# Nanobody substitutions against a YbaB/EbfC family protein

The target is a YbaB/EbfC family nucleoid-associated protein from unclassified Elusimicrobiota.

Target sequence: MFDKMKDMLELKKKAEQLKKELDGLKFASEDSLVKTEVNASLEVLAVEIKGDLDSLDKNKVQESIKENINKAFRNAQLEAAKRAMGMGF

Starting nanobody, numbered sequentially along its chain: QVQLQESGGGLVQAGGSLRLSCAASERTISNDAVGWYRQAPGKEREFVATIIASGDTLYADSVKGRFTISRDNAKNTVYLQMNSLKPEDTAVYYCAAVNLRTGPYIPYWGQGTQVTVSS

Folding the sequences together gives this model.
């Protein structure tokens, strides 16, 4: 009983450490129109639109933002999964 | 809490194939990241493969091109197809699941299944 309670406390500490690590891991995706950045805890950190907005196609920029955010998130999720499962107990 | 049970291990000749299953109960794992790790005697547990909810996958270099991870959400099961097996693939294979949409990011492990590849 006490061993299980100690194990639960250690797991919570490891989970908190993992969360801090994931917050600090950043993933970017970029094309000619935009650059996006996310972290491994799945927050969007930045969206940069390149060039002059007056010269850009609104629909193309919107699609580029969506595609690049989703691409960055997929890479972030793969790394987060690997690190979470690498947390032994 | 999720319960994971690995199956499909056994003894196989080098060059052969096995398919491991990781069946989940108590909750669905369709939104979880699920992965496989292995541990050979005297060695540390090493990453083999992972699949995330989108279907995207990541493999260890040592298994790329030989192993394929897949998911069947209707059966609440993740598979590892292992082809062209080598003696160095001998290990206990563990599956793990973690829900990345909600914290805490605490993985749940199965008990493992033995894979033995004889020369």
């Amino acid at each position: 009983m006490f061993d299980k309670m100690k194990d639960m406390l250690e797991l919570k500490k490891k989970a908190e450490q993992l969360k801090k690590e994931l917050d600090g891991l950043k993933f970017a995706s970029e094309d000619s129109l935009v650059k996006t950045e996310v972290n491994a805890s799945l927050e969007v950190l930045a969206v940069e639109i390149k060039g002059d907005l007056d010269s850009l196609d609104k629909n193309k920029v919107q699609e580029s933002i969506k595609e690049n955010i989703n691409k960055a998130f997929r890479n972030a999720q793969l790394e987060a999964a690997k690190r979470a499962m690498g947390m032994g107990f | 809490q999720v319960q994971l049970q690995e199956s499909g291990g056994g003894l196989v000749q080098a060059g052969g194939s096995l398919r491991l299953s990781c069946a989940a109960s108590e909750r669905t794992i369709s939104n979880d990241a699920v992965g496989w790790y292995r541990q050979a005697p005297g060695k540390e547990r090493e990453f083999v493969a992972t699949i995330i909810a989108s279907g995207d996958t990541l493999y260890a270099d040592s298994v790329k091109g030989r192993f394929t991870i897949s998911r069947d959400n209707a059966k609440n099961t993740v598979y590892l197809q292992m082809n062209s097996l080598k003696p160095e693939d001998t290990a206990v294979y563990y599956c793990a699941a973690v829900n990345l949409r909600t914290g805490p990011y605490i993985p749940y492990w199965g008990q493992g299944t033995q894979v033995t590849v004889s020369s």

All structures and binding outcomes here are computed predictions, and none has been measured.

## Step 1: Y105V

The binder's Tyr105, in CDR3, rests against target Leu18 and Leu22. Is Y105V predicted to weaken or strengthen the grip?

Result: Strengthen it. Valine keeps the contact with target Leu18 but gives up Leu22, and binder Ala33 eases away from target Ala81. A compact hydrophobic side chain may fit this helix better than a long aromatic one. This variant becomes the parent, the best design so far and the base for further substitutions.

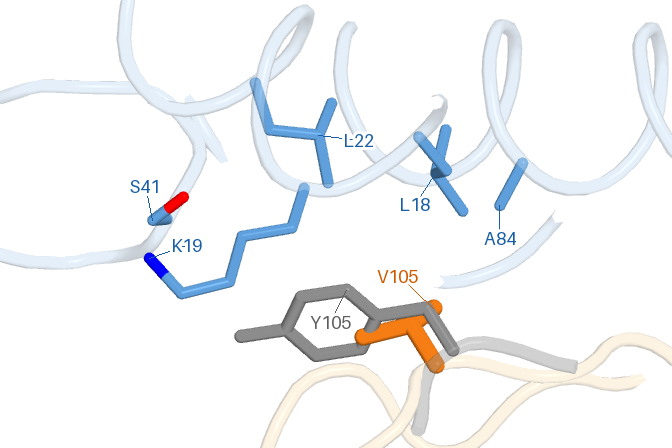
Y105V near target Leu18 and Leu22, with the old side chain gray, the new one orange and target residues blue. These views use one predicted model apiece and draw its polar contacts as dashes; the description keeps to bonds found in a majority of the models.

## Step 2: I52P and T57L

In CDR2, Ile52 lies against target Arg74, Gln77 and Leu78, while binder Thr57 only grazes Leu78. What is the predicted effect of I52P with T57L on binding?

Result: Negative, and strongly so. The variant cannot be placed reliably on the target. Proline may distort the loop and remove useful packing, though the two substitutions cannot be judged separately.

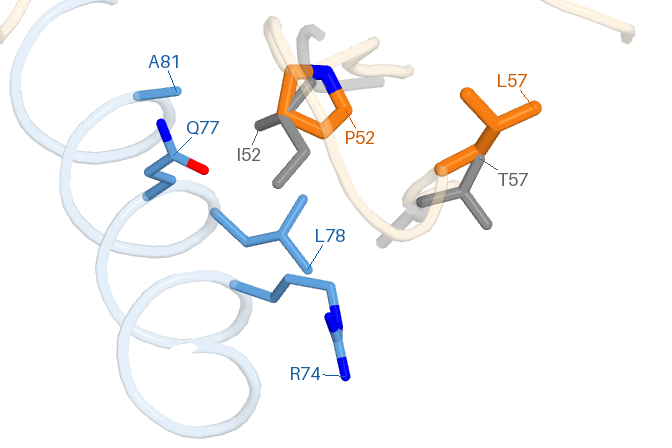
I52P and T57L, with target Arg74, Gln77 and Leu78.

## Step 3: L100H

Leu100 in CDR3 covers target Gln77, Ala80 and Ala81. Is the L100H variant expected to be a poorer binder than the parent?

Result: Yes, a poorer one. Histidine retains only the contact with target Ala81. Its polar ring probably suits the alanine methyl groups less well than leucine does, and Leu100 stays.

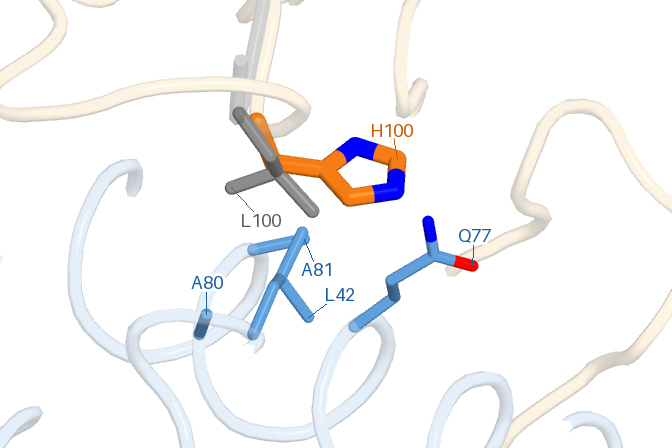
L100H beside target Gln77, Ala80 and Ala81.

## Step 4: A33L

Ala33 in CDR1 just brushes target Ala81. Could you say whether A33L is a favorable change for predicted binding?

Result: No, it is highly unfavorable. No dependable bound arrangement emerges, so the new contacts are unknown. Leucine may need more room than exists between CDR1 and the target helix.

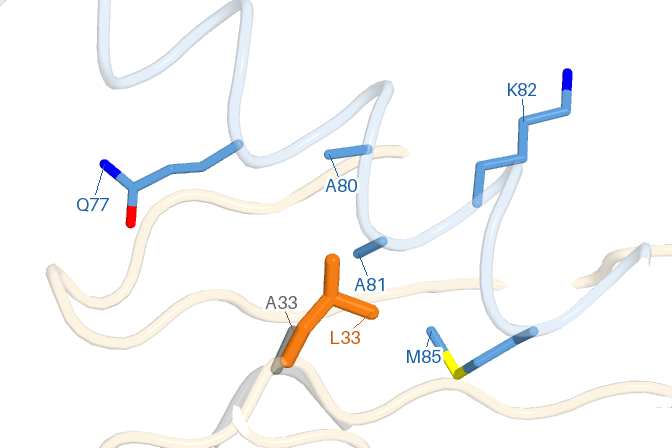
A33L overlaid on the parent's pose, with target Gln77, Ala81 and Met85.

## Step 5: V98W

Val98 in CDR3 sits against target Ala84 and Met85. Does V98W loosen or tighten the modelled grip?

Result: It loosens it greatly. Tryptophan meets target Ala80, Ala81 and Ala84, and CDR2 gains some contact. However, binder Leu100, Val105 and Pro107 lose their packing with target Ala81, Leu18 and Ala84, respectively. The large ring seems to make room for itself at the expense of the rest of CDR3.

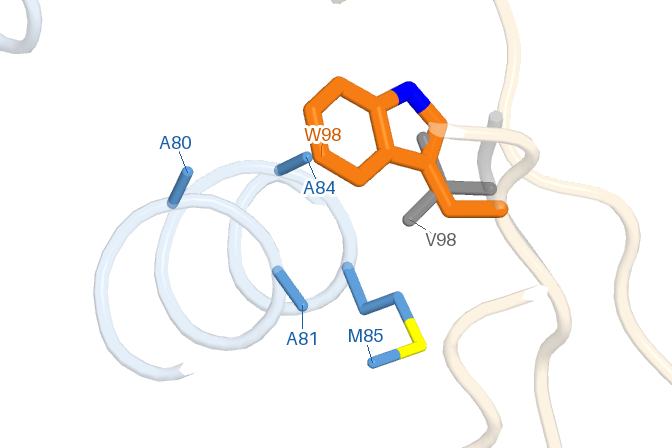
V98W among target Ala80, Ala81, Ala84 and Met85.

## Step 6: T50L and S54A

In CDR2, Thr50 skims target Leu78, Ala81 and Met85, and binder Ser54 scarcely reaches target Arg74. What is the computed effect of T50L with S54A on binding?

Result: Positive, and both join Y105V in the parent. Binder Leu50 settles against target Leu78, Ala81 and Lys82, and binder Ala54 against Arg74, although the nanobody's Tyr37, Leu58 and Val98 each lose some contact. Both substitutions replace a hydroxyl-bearing side chain with hydrocarbon, which plausibly suits this helix face, including the carbon stems of its lysine and arginine. The credit belongs to the pair.

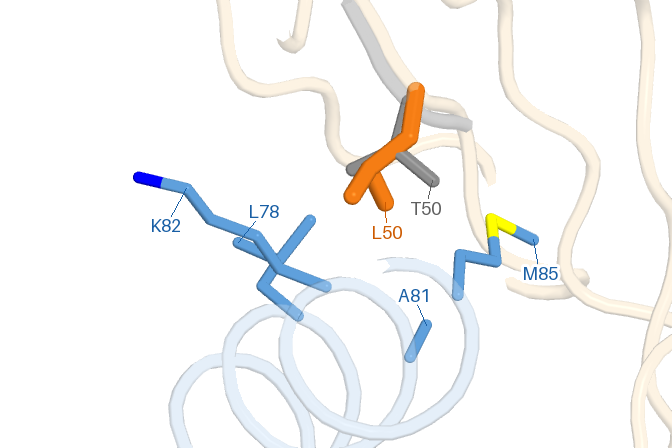
T50L with target Leu78, Ala81, Lys82 and Met85.

## Step 7: G35L

Gly35 in CDR1 makes only faint contact with target Met85. Is the G35L variant predicted to bind more poorly than the parent?

Result: Yes, far more poorly. Leucine reaches target Ala81 and Met85, but framework Tyr37 loses its hydrogen bond to the backbone of target Lys82. Binder Leu50 also parts from that lysine, and binder Arg101 from target Leu42. Having no side chain here probably lets the helix sit close.

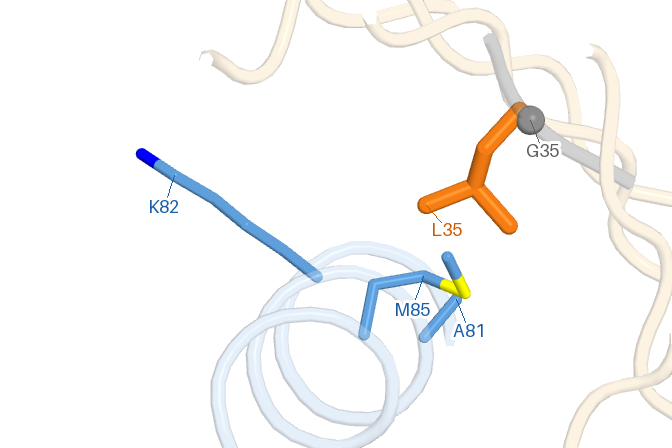
G35L near target Ala81, Lys82 and Met85.

## Step 8: I52Y and L100F

Binder Ile52 contacts target Arg74, Gln77 and Leu78, while binder Leu100 contacts target Gln77, Ala80 and Ala81. Would I52Y with L100F be expected to favor binding?

Result: No, the pair is very unfavorable. The modelled complex is too uncertain to show contacts. Aromatic rings may be too bulky along this helix, but either substitution could be responsible.

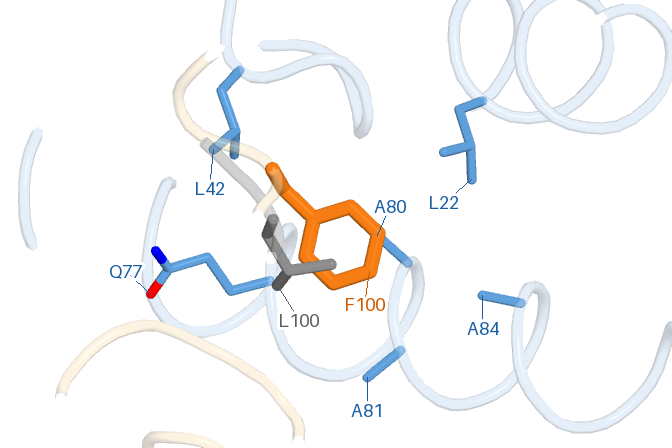
L100F with target Leu42, Gln77, Ala80 and Ala81.

## Step 9: L50T and A97G

Binder Leu50 presses on target Leu78, Ala81 and Lys82, while Ala97 in CDR3 grazes target Met85. Do L50T and A97G together weaken or strengthen the predicted grip?

Result: Neither, it is essentially unchanged, and the parent stays. Both new residues touch the target only lightly. Binder Tyr37 gains packing and a backbone hydrogen bond at target Gly86, and binder Leu58 meets target Lys82. These gains may offset the missing leucine, which appears dispensable in this combination.

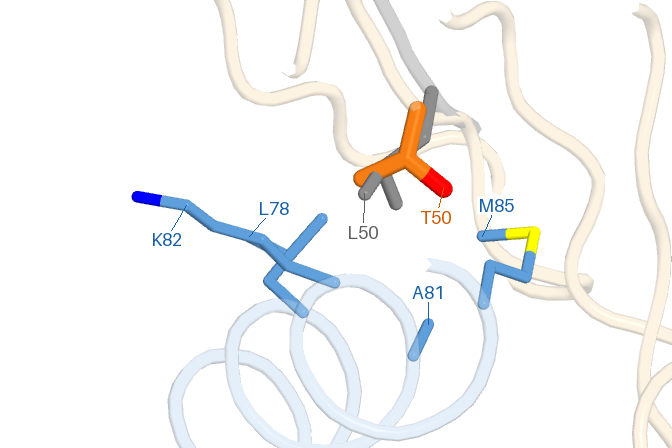
L50T beside target Leu78, Ala81, Lys82 and Met85.

## Step 10: A33V

Binder Ala33 lightly touches target Ala81 and Met85. How does A33V affect predicted binding?

Result: Negatively, by a wide margin. Valine makes fuller contact with both residues, yet framework Tyr37 and Phe47 lose their hold on target Lys82, and binder Leu50 leaves target Leu78. Even modest extra bulk here appears to shift the helix out of place.

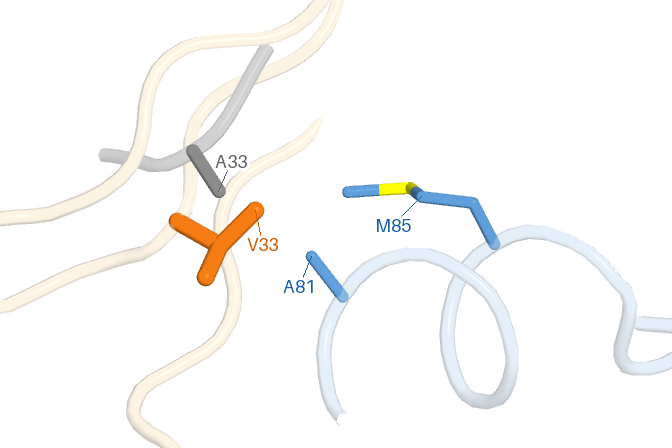
A33V with target Ala81 and Met85.

## Step 11: A33F and V34M

In CDR1, Ala33 skims target Ala81 and Met85, and its neighbor Val34 just reaches that methionine. Is a variant with A33F and V34M computed to be a poorer binder than the parent?

Result: Yes, much poorer, and its placement on the target is unreliable. Crowding by phenylalanine would agree with the leucine and valine results at position 33, although V34M may contribute.

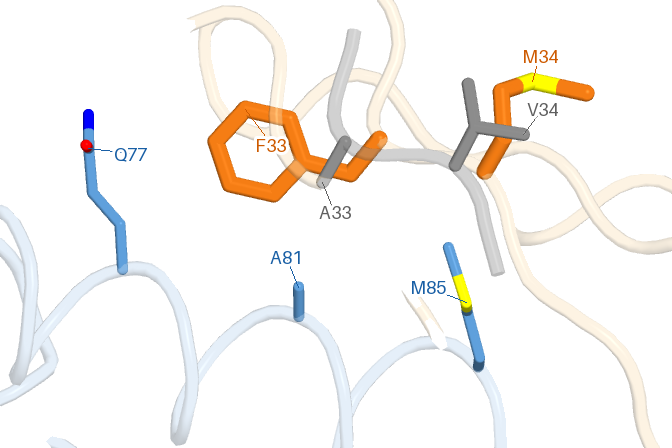
A33F and V34M near target Gln77, Ala81 and Met85.

## Step 12: L50T and V98L

Binder Leu50 lies against target Leu78, Ala81 and Lys82, and binder Val98 against the same alanine. Is L50T with V98L favorable for modelled binding?

Result: No, unfavorable. Both new side chains make only glancing contact, and binder Arg101 loses target Leu42, despite the same gains at binder Tyr37 and Leu58 as in step 9. Since L50T is tolerated there, suspicion falls on V98L, though it is not tested alone.

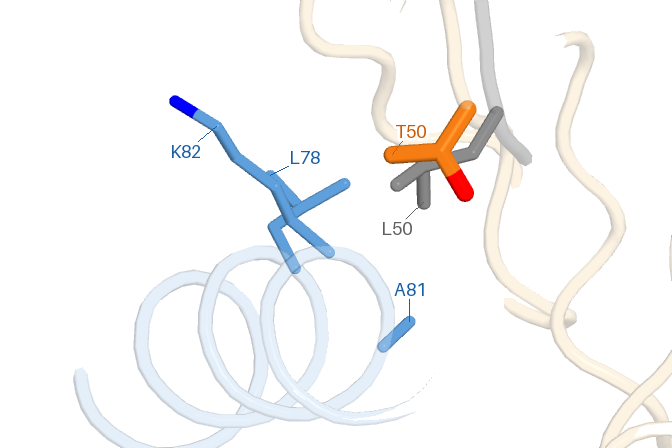
L50T with target Leu78, Ala81 and Lys82.

## Step 13: T57S

Thr57 in CDR2 has a marginal contact with target Leu78. Could you advise whether T57S weakens or strengthens the expected grip?

Result: Neither, it stays about the same. Serine brushes that leucine just as lightly, suggesting that threonine's methyl group adds little. The parent keeps Thr57.

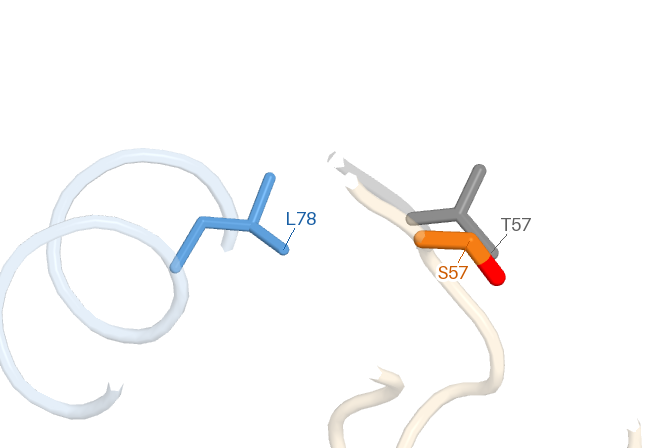
T57S beside target Leu78.

## Step 14: G103R

Gly103 in CDR3 has no consistent contact with the target. What is the predicted effect of G103R on binding?

Result: Positive. Arginine forms a hydrogen bond to the backbone of Ser41, in a target loop. Its length and hydrogen-bond donors probably supply an extra anchor while leaving the other contacts intact. The parent now carries G103R along with T50L, S54A and Y105V.

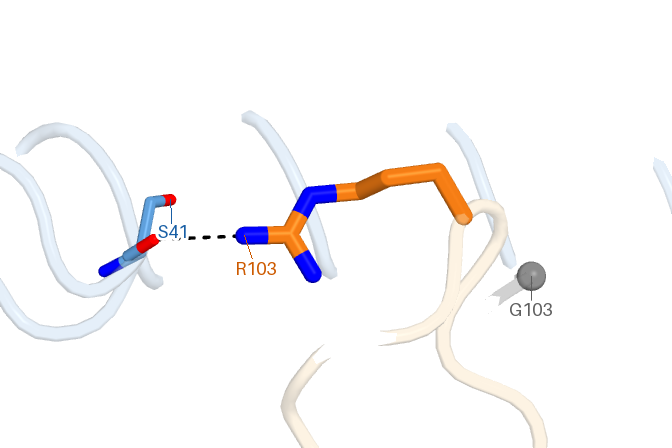
G103R with target Ser41.

## Step 15: L50F

Binder Leu50 nestles against target Leu78, Ala81 and Lys82. Is the L50F variant modelled as a poorer binder than the parent?

Result: Yes, far poorer. Phenylalanine touches the same residues, but target Lys82 loses both its backbone hydrogen bond with binder Tyr37 and its packing with binder Phe47. The larger ring may wedge the helix away from the framework.

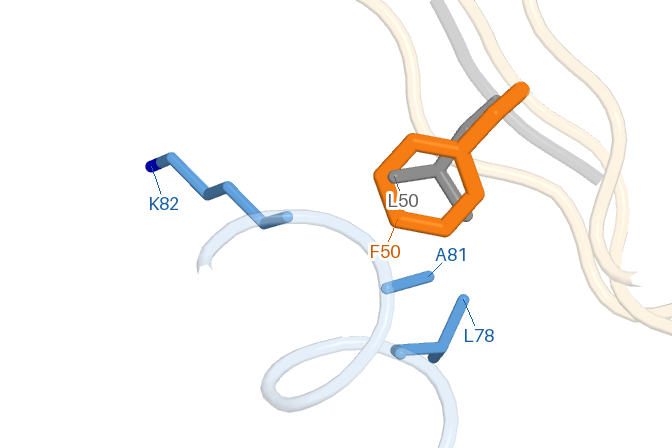
L50F near target Leu78, Ala81 and Lys82.

## Step 16: R103N and I106M

In CDR3, Arg103 hydrogen-bonds to the backbone of target Ser41, and Ile106 rests on target Leu11 and Phe89. Are R103N and I106M together predicted to favor binding?

Result: No, they are strongly unfavorable. Asparagine makes no lasting contact, and methionine keeps target Leu11 but loses Phe89. Binder Val105 gains target Ala15, while binder Val98 loses target Ala81. Asparagine may be too short to reach the target loop, but its share of the damage cannot be separated from methionine's.

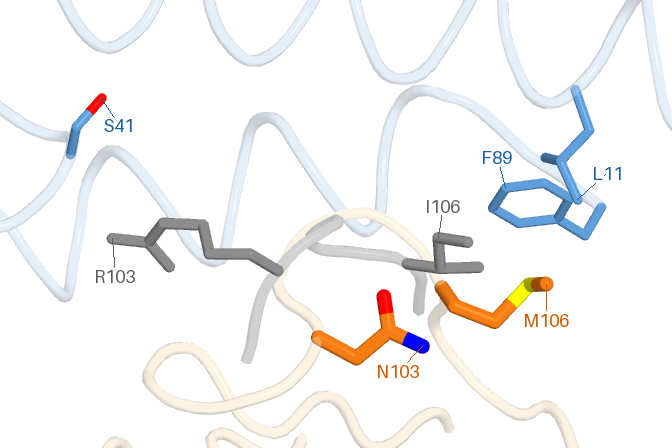
R103N and I106M with target Leu11, Ser41 and Phe89.

## Step 17: I52D

Binder Ile52 spans target Arg74, Gln77 and Leu78. Does I52D weaken or strengthen the computed grip?

Result: It weakens it. Aspartate keeps only target Leu78 and forms no salt bridge with Arg74. Binder Ala54 and Asp56 lose their packing against that arginine, and binder Leu50 loses target Leu78. Gains at binder Arg45 and Val98 do not compensate. Despite the nearby positive charge, this site seems to prefer a hydrophobic side chain.

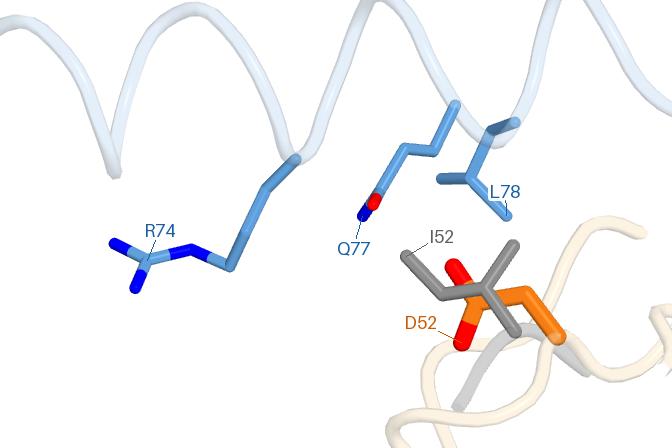
I52D beside target Arg74, Gln77 and Leu78.

## Step 18: A33L

In the current parent, Ala33 grazes target Ala81 and Met85. What does A33L do to predicted binding in this setting?

Result: The effect is sharply negative. Leucine contacts target Gln77 and Ala81, and framework Trp109 gains a hydrogen bond to the backbone of target Phe89. However, binder Leu100, Arg103 and Pro107 lose their contacts with target Ala81, Ser41 and Met85, respectively. The intervening substitutions apparently create no extra room at position 33.

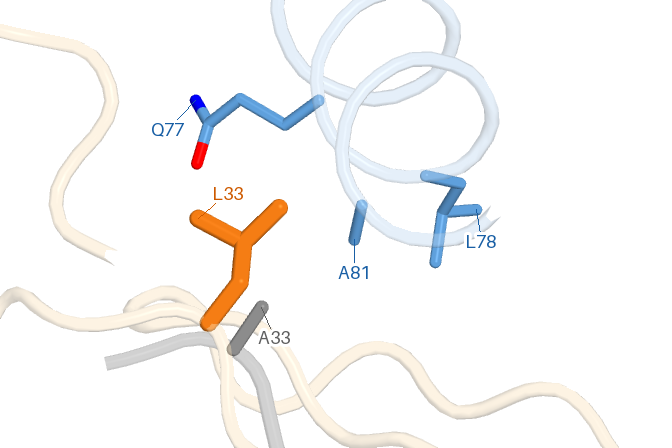
A33L with target Gln77, Leu78 and Ala81.

## Step 19: R101L

Arg101 in CDR3 leans on target Leu42. Is the R101L variant expected to bind more poorly than the parent?

Result: No, about equally well. Leucine only brushes target Leu42, so neither the arginine's charge nor its closer contact seems essential. The parent keeps Arg101.

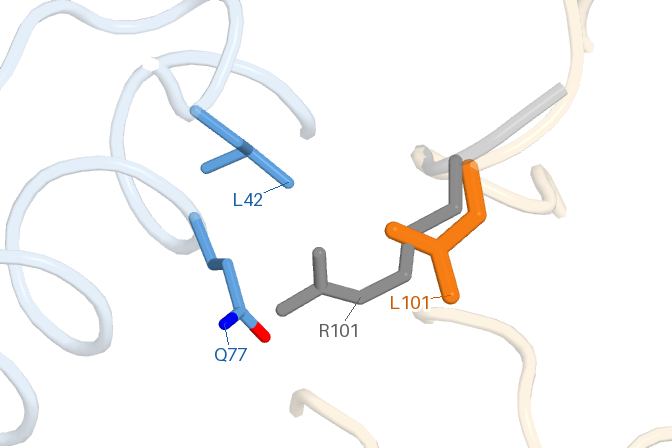
R101L near target Leu42 and Gln77.

## The final design and what the predictions favor

The best design is the parent from step 14, carrying T50L, S54A, G103R and Y105V. It is predicted to bind far better than the starting nanobody, and its interface is modelled with confidence.

Final sequence: QVQLQESGGGLVQAGGSLRLSCAASERTISNDAVGWYRQAPGKEREFVALIIAAGDTLYADSVKGRFTISRDNAKNTVYLQMNSLKPEDTAVYYCAAVNLRTRPVIPYWGQGTQVTVSS

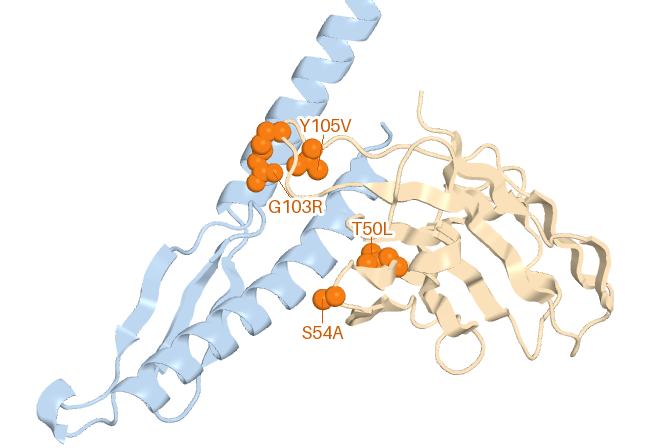
The whole final complex, with the target pale blue, the binder pale orange and side chains that differ from the start as orange spheres.

The predictions favor a close, mostly hydrophobic fit along the target helix from Arg74 to Met85. Medium aliphatic side chains suit it, particularly binder Ile52, Val98 and Leu100. Binder Leu50 and Ala54 help as a pair, though threonine at 50 is tolerated alongside A97G. Binder Asp56 forms a salt bridge with target Arg74, binder Tyr37 and Phe47 hold target Lys82, and binder Ala96, Pro107 and Trp109 surround target Met85. These last positions are never varied, so their preferences remain untested.

Away from that helix, the predictions favor a compact Val105 against target Leu18 and a long Arg103 reaching the backbone of target Ser41, with binder Ile106 retained against target Leu11 and Phe89. Binder positions 57 and 101 tolerate serine and leucine, respectively.

The main thing to avoid is extra bulk against the helix. The predictions favor keeping binder Ala33 and Gly35 small, and disfavor large rings at 50 and 98, aspartate at 52 and histidine at 100. A larger side chain can add contacts of its own and still lower predicted binding, often while existing ones vanish, such as the hydrogen bond from binder Tyr37 to the backbone of target Lys82.